Researcher: The target is a bacterial methylated-DNA--protein-cysteine methyltransferase.

Target sequence: MIHYIYCKTPVGYVTIFDNGMAITAISFGRQTPQKGIYKETSLSNAAQKELHEYFERKRKIFTLPLEPSGTVFQQKVWAVLQDIPWGQTRSYKQVAQAAGNPRACRAVGMASHHNPIAIMIPCHRVIGASGSLVGFGGGLEIKKILLELEQD

Starting minibinder: SEEEEFTAVMAAARRAYRRFLYLGVRDGERLYRAVVRGWGNKDLEAMRRNYRRLLRALAEAERRARQ

In silico complex, binder last:
């Protein structure tokens, strides 16, 4: 069963989705899924707390279980993104190299664009191509805010 | 504290599972989910046990990839 809630943040509302075991998505805006129940869970309450701590600059590492859904290649890319430390960035080429296919910059861009768990999978830390966040829900403005938040 | 270890084991399990993903395999998925179940049940001993099993499975997968 998918549960979702809305969480107000400095970059607007996000929708946090969980399946009772792990976070499955965080989307910008108040989303209404076709399947699922609007319900607070201990998992979504913990996610709200971690996001608030992140925006207050008190948290640099997210600790909750994540289960993003995607292809083998997408999972590789999202795993590489999660290894980019707070306050650092990587180019799309660097991510492609780390994901085992240095020629796949465009495919990395697509996988980053389809990142289901915004912020906790830090696709905002990949740079080099402007506008790569179209459909990410926040666009370039939110990406700038997140990157600036992660500066000392 | 137990709370700190609980968090540390979950973070470590996430890192270990990412290494399976780097290899392009799903071999560790069952064991990773067992750690997640322990987290949800607030069962630190189950988390530790399944994390050790996950690490053993990862070592085997890494050896296989080098052959």

Modeller: All structures and binding outcomes here are computed, and none is measured.

Researcher: The first trial is Y32W, in the binder's second helix, where Y32 only grazes target P65 and L66. Does it improve binding?

Modeller: No, predicted binding is far worse. The variant has no reliable pose, so its contacts are unknown. The larger ring may be hard to accommodate in this sequence background.

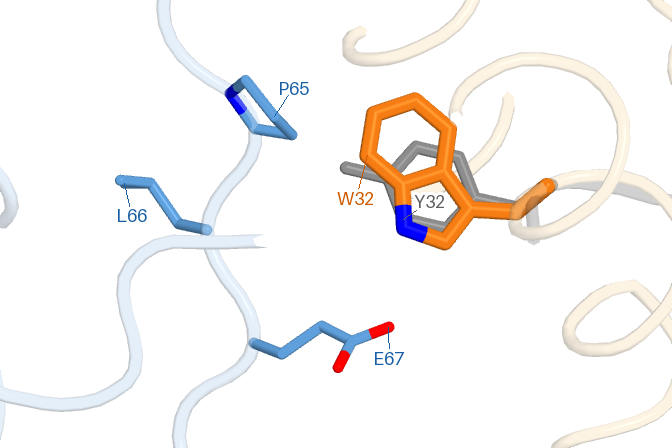
Binder mutation Y32W, with the old side chain in gray, the new one in orange, and target P65, L66 and E67 in blue. Only one of the repeated predictions is pictured each time, with dashes for its possible hydrogen bonds; the discussion ignores those that don't recur across predictions.

Researcher: Binder L21, in the first helix, rests against target Q75 and A79. Say whether L21G raises binding.

Modeller: It doesn't; it lowers predicted binding, and the pose is uncertain. Glycine probably gives up nonpolar contact and loosens the helix.

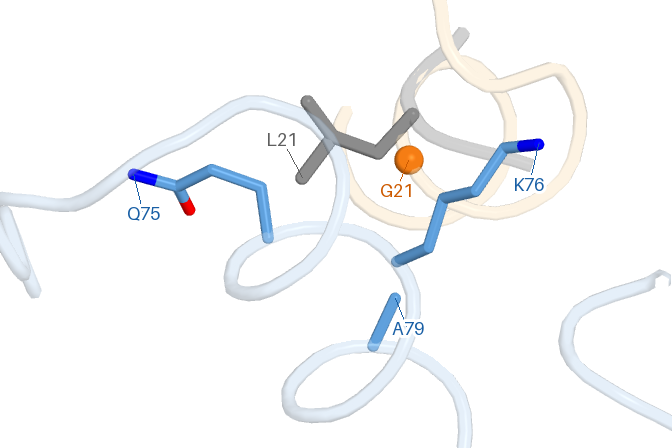
Binder mutation L21G beside target Q75, K76 and A79.

Researcher: Y32F/G40L changes two positions in the binder's second helix. Y32 grazes target P65 and L66, while G40 has no lasting contact. If built, would this variant beat the starting design?

Modeller: Most likely, yes, and it becomes the template, the design that further mutations build on. F32 sits against target P65, and L40 brushes target G20, M21, S42 and L43. Binder R14 gains packing on target T63 and L64, while binder E29 comes near the like-charged target E67. A more nonpolar helix face may help, but neither mutation can be credited alone.

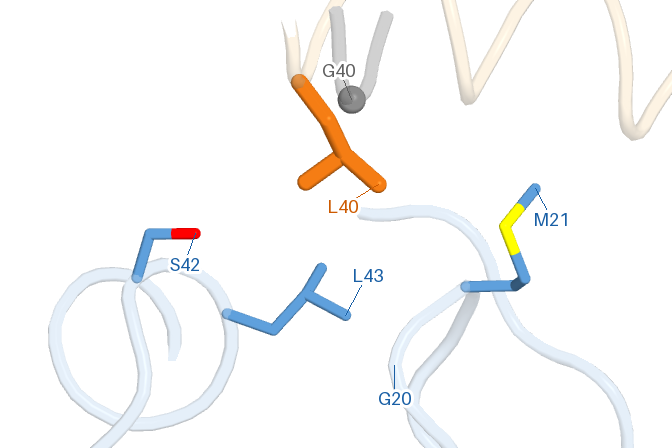
Binder mutation G40L beside target G20, M21, S42 and L43.

Researcher: Binder W39, in the second helix, lies against target L43 and L64. Does W39F improve binding?

Modeller: No, it makes modelled binding worse. F39 contacts target L64 and P65 but not L43, and binder R14 loses its packing on target L64. The smaller ring seems to fill this hydrophobic patch less well.

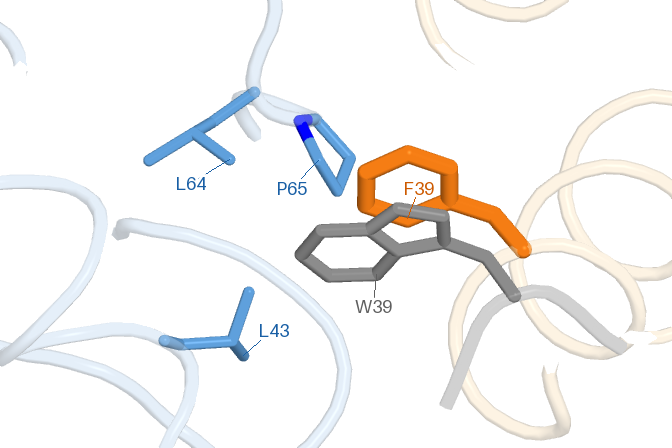
Binder mutation W39F beside target L43, L64 and P65.

Researcher: Binder Y22, in the first helix, contacts target A79 and V80 and hydrogen-bonds to D83 and the A79 backbone. Binder W39 covers target L43 and L64. Say whether Y22N/W39N raises binding.

Modeller: It doesn't; predicted binding falls sharply, and no dependable pose emerges. Small polar side chains probably cannot replace both aromatic surfaces, though each mutation's share is unknown.

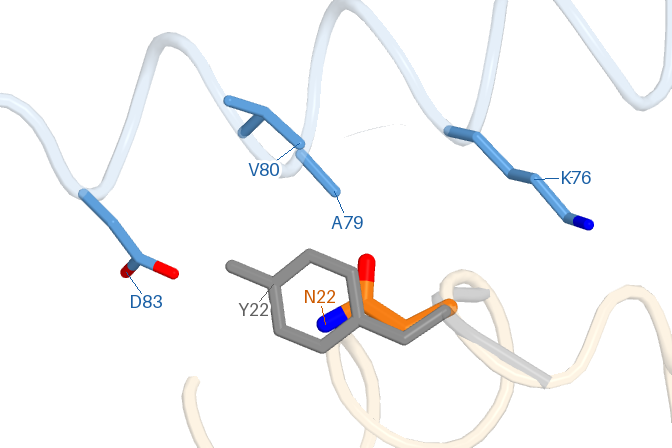
Binder mutation Y22N, laid onto the template's pose, with target K76, A79, V80 and D83.

Researcher: In the template, binder L21 leans on target A79. Would an L21E variant bind better?

Modeller: Probably not; it is expected to fall far short. Its placement is unresolved, but glutamate would plausibly bring a poorly compensated charge into a nonpolar contact.

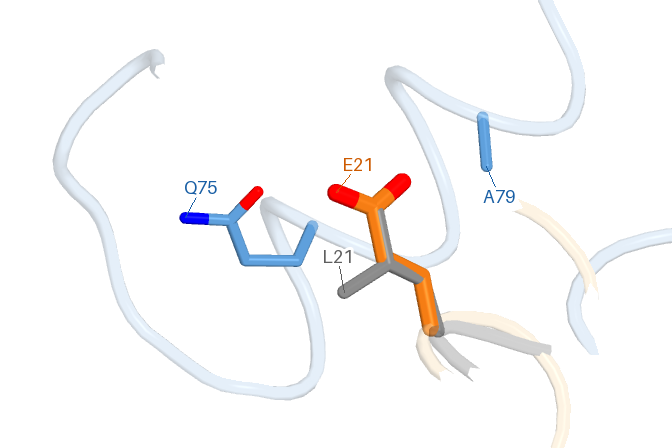
Binder mutation L21E, laid onto the template's pose, with target Q75 and A79.

Researcher: G24, in the loop between the binder's helices, lightly touches target V72 and K76. Does G24Y improve binding?

Modeller: No, computed binding is much worse. Yet Y24 packs against both residues, and binder Y22 gains a backbone hydrogen bond to target K76. These contacts don't explain the loss. The loop may need a backbone shape that glycine adopts more easily.

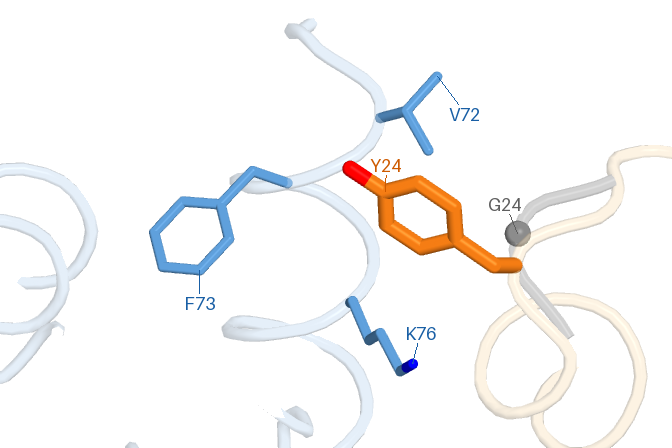
Binder mutation G24Y beside target V72, F73 and K76.

Researcher: Binder R14, in the first helix, hydrogen-bonds to target Q82 and the backbone of F62 and L64, and lies along T63, L64 and L66. Say whether R14P raises binding.

Modeller: It doesn't; the predicted drop is large, with no trustworthy pose. Proline cannot donate those hydrogen bonds and probably distorts the helix as well.

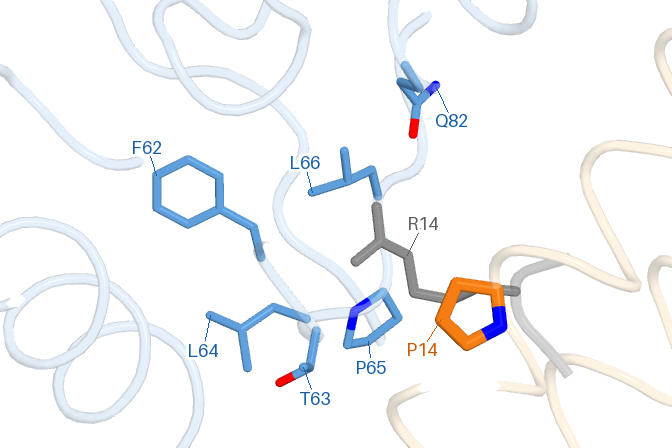
Binder mutation R14P beside target F62 through L66 and Q82.

Researcher: Binder M10, also in the first helix, rests on target P65. Assuming M10L were built, would it beat the template?

Modeller: Yes, according to the prediction, so M10L is carried forward. L10 only skims target T63 and P65. Binder R14 gains a hydrogen bond to the target T63 backbone while losing its contacts with L66 and Q82. The less flexible leucine may help the helix settle against this target loop, though its own contacts don't explain the gain.

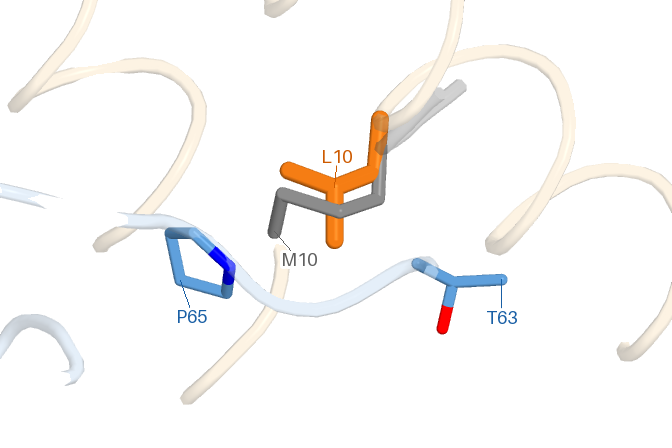
Binder mutation M10L beside target T63 and P65.

Researcher: Binder R14 now hydrogen-bonds to the backbone of target F62, T63 and L64, and packs against T63 and L64. Does R14L improve binding?

Modeller: No, it makes predicted binding far worse and leaves the pose uncertain. Leucine suits a helix, so the likelier problem is that its side chain offers the target's backbone no hydrogen bond.

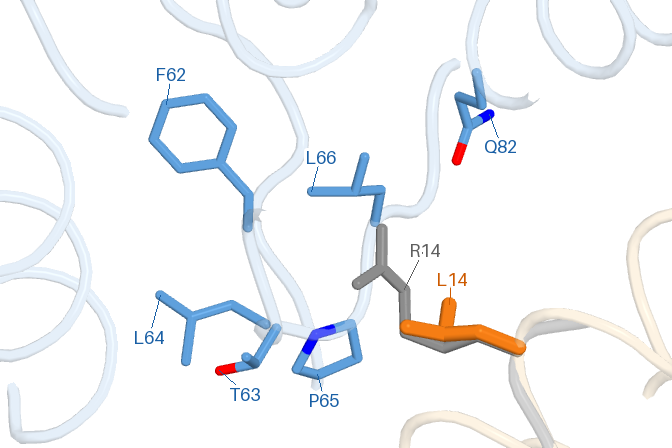
Binder mutation R14L, laid onto the template's pose, with target F62 through L66 and Q82.

Researcher: Binder Y22 contacts target A79 and V80 and hydrogen-bonds to D83, while binder R37, in the second helix, just reaches target M21. Say whether Y22S/R37Y raises binding.

Modeller: It doesn't; modelled binding drops steeply, and the binder cannot be placed reliably. Serine may be too small to cover the target helix, but the tyrosine at binder position 37 could also be responsible.

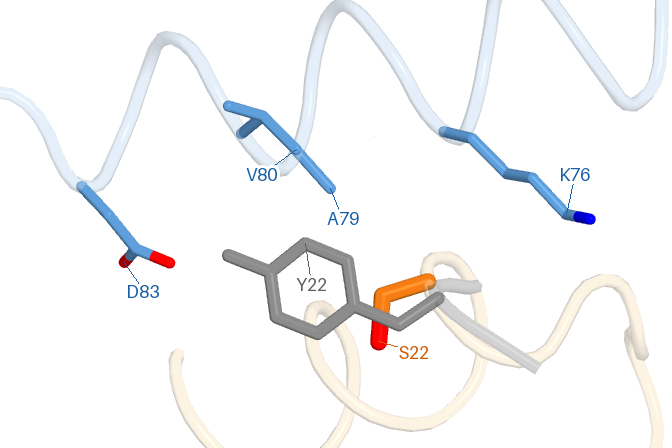
Binder mutation Y22S beside target K76, A79, V80 and D83.

Researcher: R14N replaces the binder arginine that bonds to the backbone of target F62, T63 and L64. Would that variant bind better than the template?

Modeller: Most likely, yes; the prediction favors it, and it becomes the template. N14 hydrogen-bonds to the backbone of target T63 and L64. Binder L10 gains packing on target P65, although binder L21 and W39 lose theirs on target A79 and P65, respectively. Given proline and leucine's results, this position seems to need hydrogen bonding more than charge, and a short amide may supply it with less flexibility to give up.

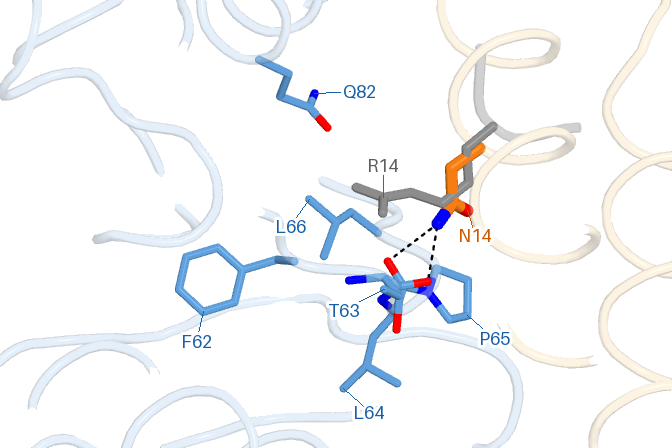
Binder mutation R14N beside target F62 through L66 and Q82.

Researcher: Binder A11, in the first helix, makes glancing contact with target T63. Does A11E improve binding?

Modeller: No, it's predicted to be roughly neutral, so A11 stays. E11 merely brushes target I61, which suggests an edge position where the charge can remain in water.

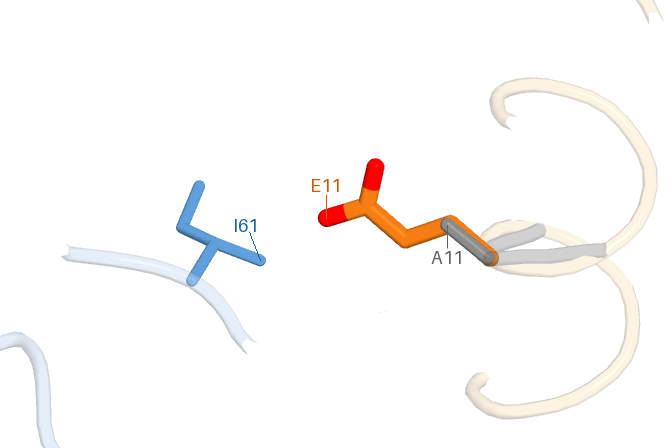
Binder mutation A11E beside target I61.

Researcher: Binder F32 sits against target P65. Say whether F32E raises binding.

Modeller: It doesn't; it lowers computed binding. E32 loses that packing and lies near the negative target E67. Binder A11, L21 and W39 gain contacts with target T63, A79 and A46, respectively, but charge repulsion and the lost ring apparently outweigh them.

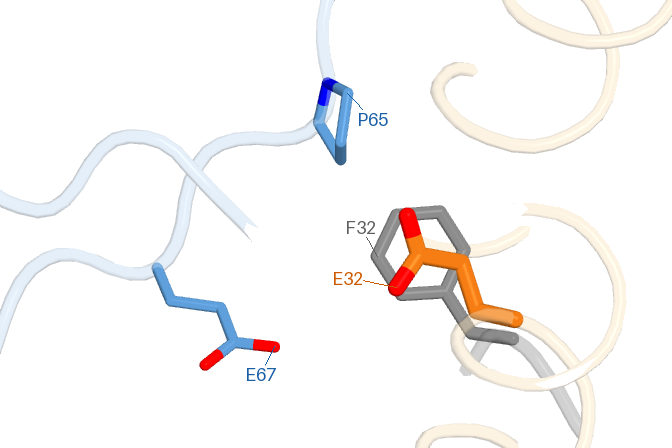
Binder mutation F32E beside target P65 and E67.

Researcher: Binder L21 now only skims target Q75, K76 and A79. If L21V were built, would it beat the template?

Modeller: Probably not; they're predicted to be even, and L21 stays. V21 packs against target Q75 and A79, while binder L10, A11 and W39 pick up target L64, T63 and A46, respectively. Unlike glycine or glutamate, valine preserves a nonpolar side chain, which seems to be enough here.

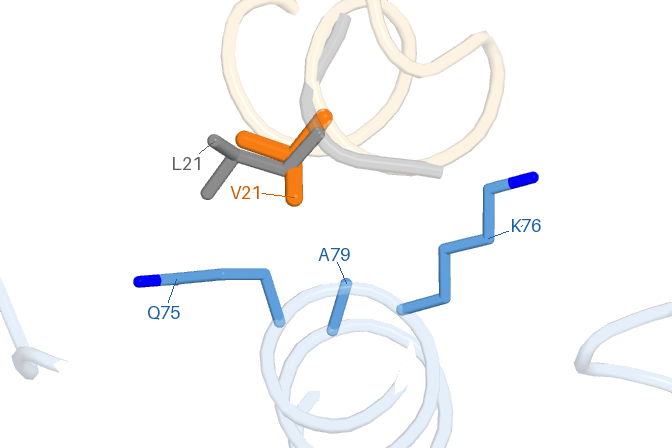
Binder mutation L21V beside target Q75, K76 and A79.

Researcher: F32W enlarges the binder ring that rests on target P65. Does it improve binding?

Modeller: Yes, predicted binding improves, and W32 joins the template. It spans target P65 and E67, and binder W39 regains target P65. The broader ring probably covers this loop better. Tryptophan here was strongly disfavored in the starting design, so its value appears to depend on the intervening M10L, R14N and G40L, though which of them matters is unresolved.

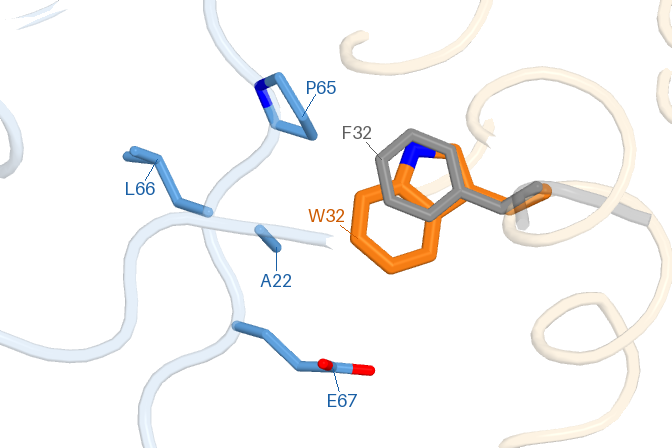
Binder mutation F32W beside target A22, P65, L66 and E67.

Researcher: Binder Y22 contacts target A79 and V80 and hydrogen-bonds to D83 and the A79 backbone. Binder W32 covers target P65 and E67. Say whether Y22E/W32A raises binding.

Modeller: It doesn't; predicted binding is flat, and the template stands. E22 still touches target V80 but sits near the like-charged D83, and A32 has no persistent contact. Binder L10, N14 and W39 gain packing on target L64, P65 and A46, respectively, while W39 loses target P65 and binder L40 loses target M21. The rearrangement may compensate, but the contacts don't readily explain why losing both rings is tolerated.

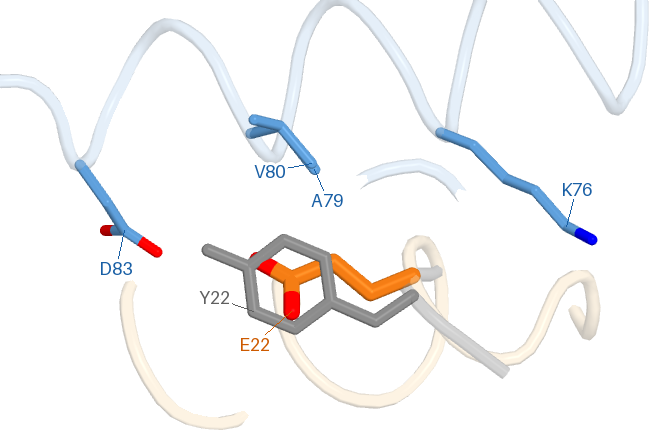
Binder mutation Y22E beside target K76, A79, V80 and D83.

Researcher: R26, in the binder's loop, makes no consistent contact with the target. Would an R26E variant beat the template?

Modeller: Probably not; they're expected to bind about equally, so R26 stays. E26 also has no lasting contact, which is presumably why reversing the charge matters little.

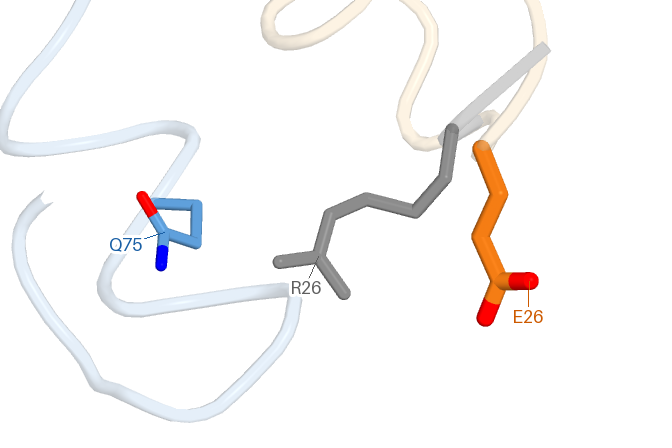
Binder mutation R26E with target Q75.

Researcher: Which design is best overall?

Modeller: The one carrying M10L/R14N/Y32W/G40L relative to the start. It is predicted to bind far better than the starting design, and its interface is modelled with confidence.

Final sequence: SEEEEFTAVLAAANRAYRRFLYLGVRDGERLWRAVVRGWLNKDLEAMRRNYRRLLRALAEAERRARQ

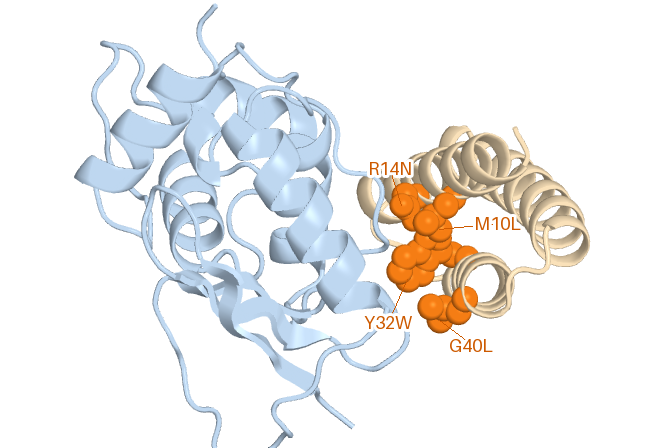
The final complex, with the target in pale blue, the binder in pale orange, and side chains that differ from the start as orange spheres.

Researcher: What does this target want from a binder?

Modeller: The predictions favor nonpolar cover around target P65, combined with hydrogen bonds to the neighboring backbone. Binder L10, W32, V36 and W39 supply the cover, with W39 also reaching target L43 and L64, and binder L40 meeting target M21. Position 39 prefers tryptophan to phenylalanine, whereas the best ring at 32 depends on the surrounding sequence. At binder position 14, they favor a hydrogen-bonding side chain, asparagine over arginine, facing target T63 and L64.

Against the target helix bearing A79, they favor leucine or valine at binder position 21. Binder Y22 packs and hydrogen-bonds there, but it is never mutated alone and one double mutant tolerates its loss, so it may not be essential. Binder R18 and R33 form modelled salt bridges with target D83 and E67, respectively, though their contributions are untested.

In the binder, the predictions argue against proline or leucine at 14, glycine or glutamate at 21, tyrosine in place of the loop's G24, and glutamate at 32, next to target E67.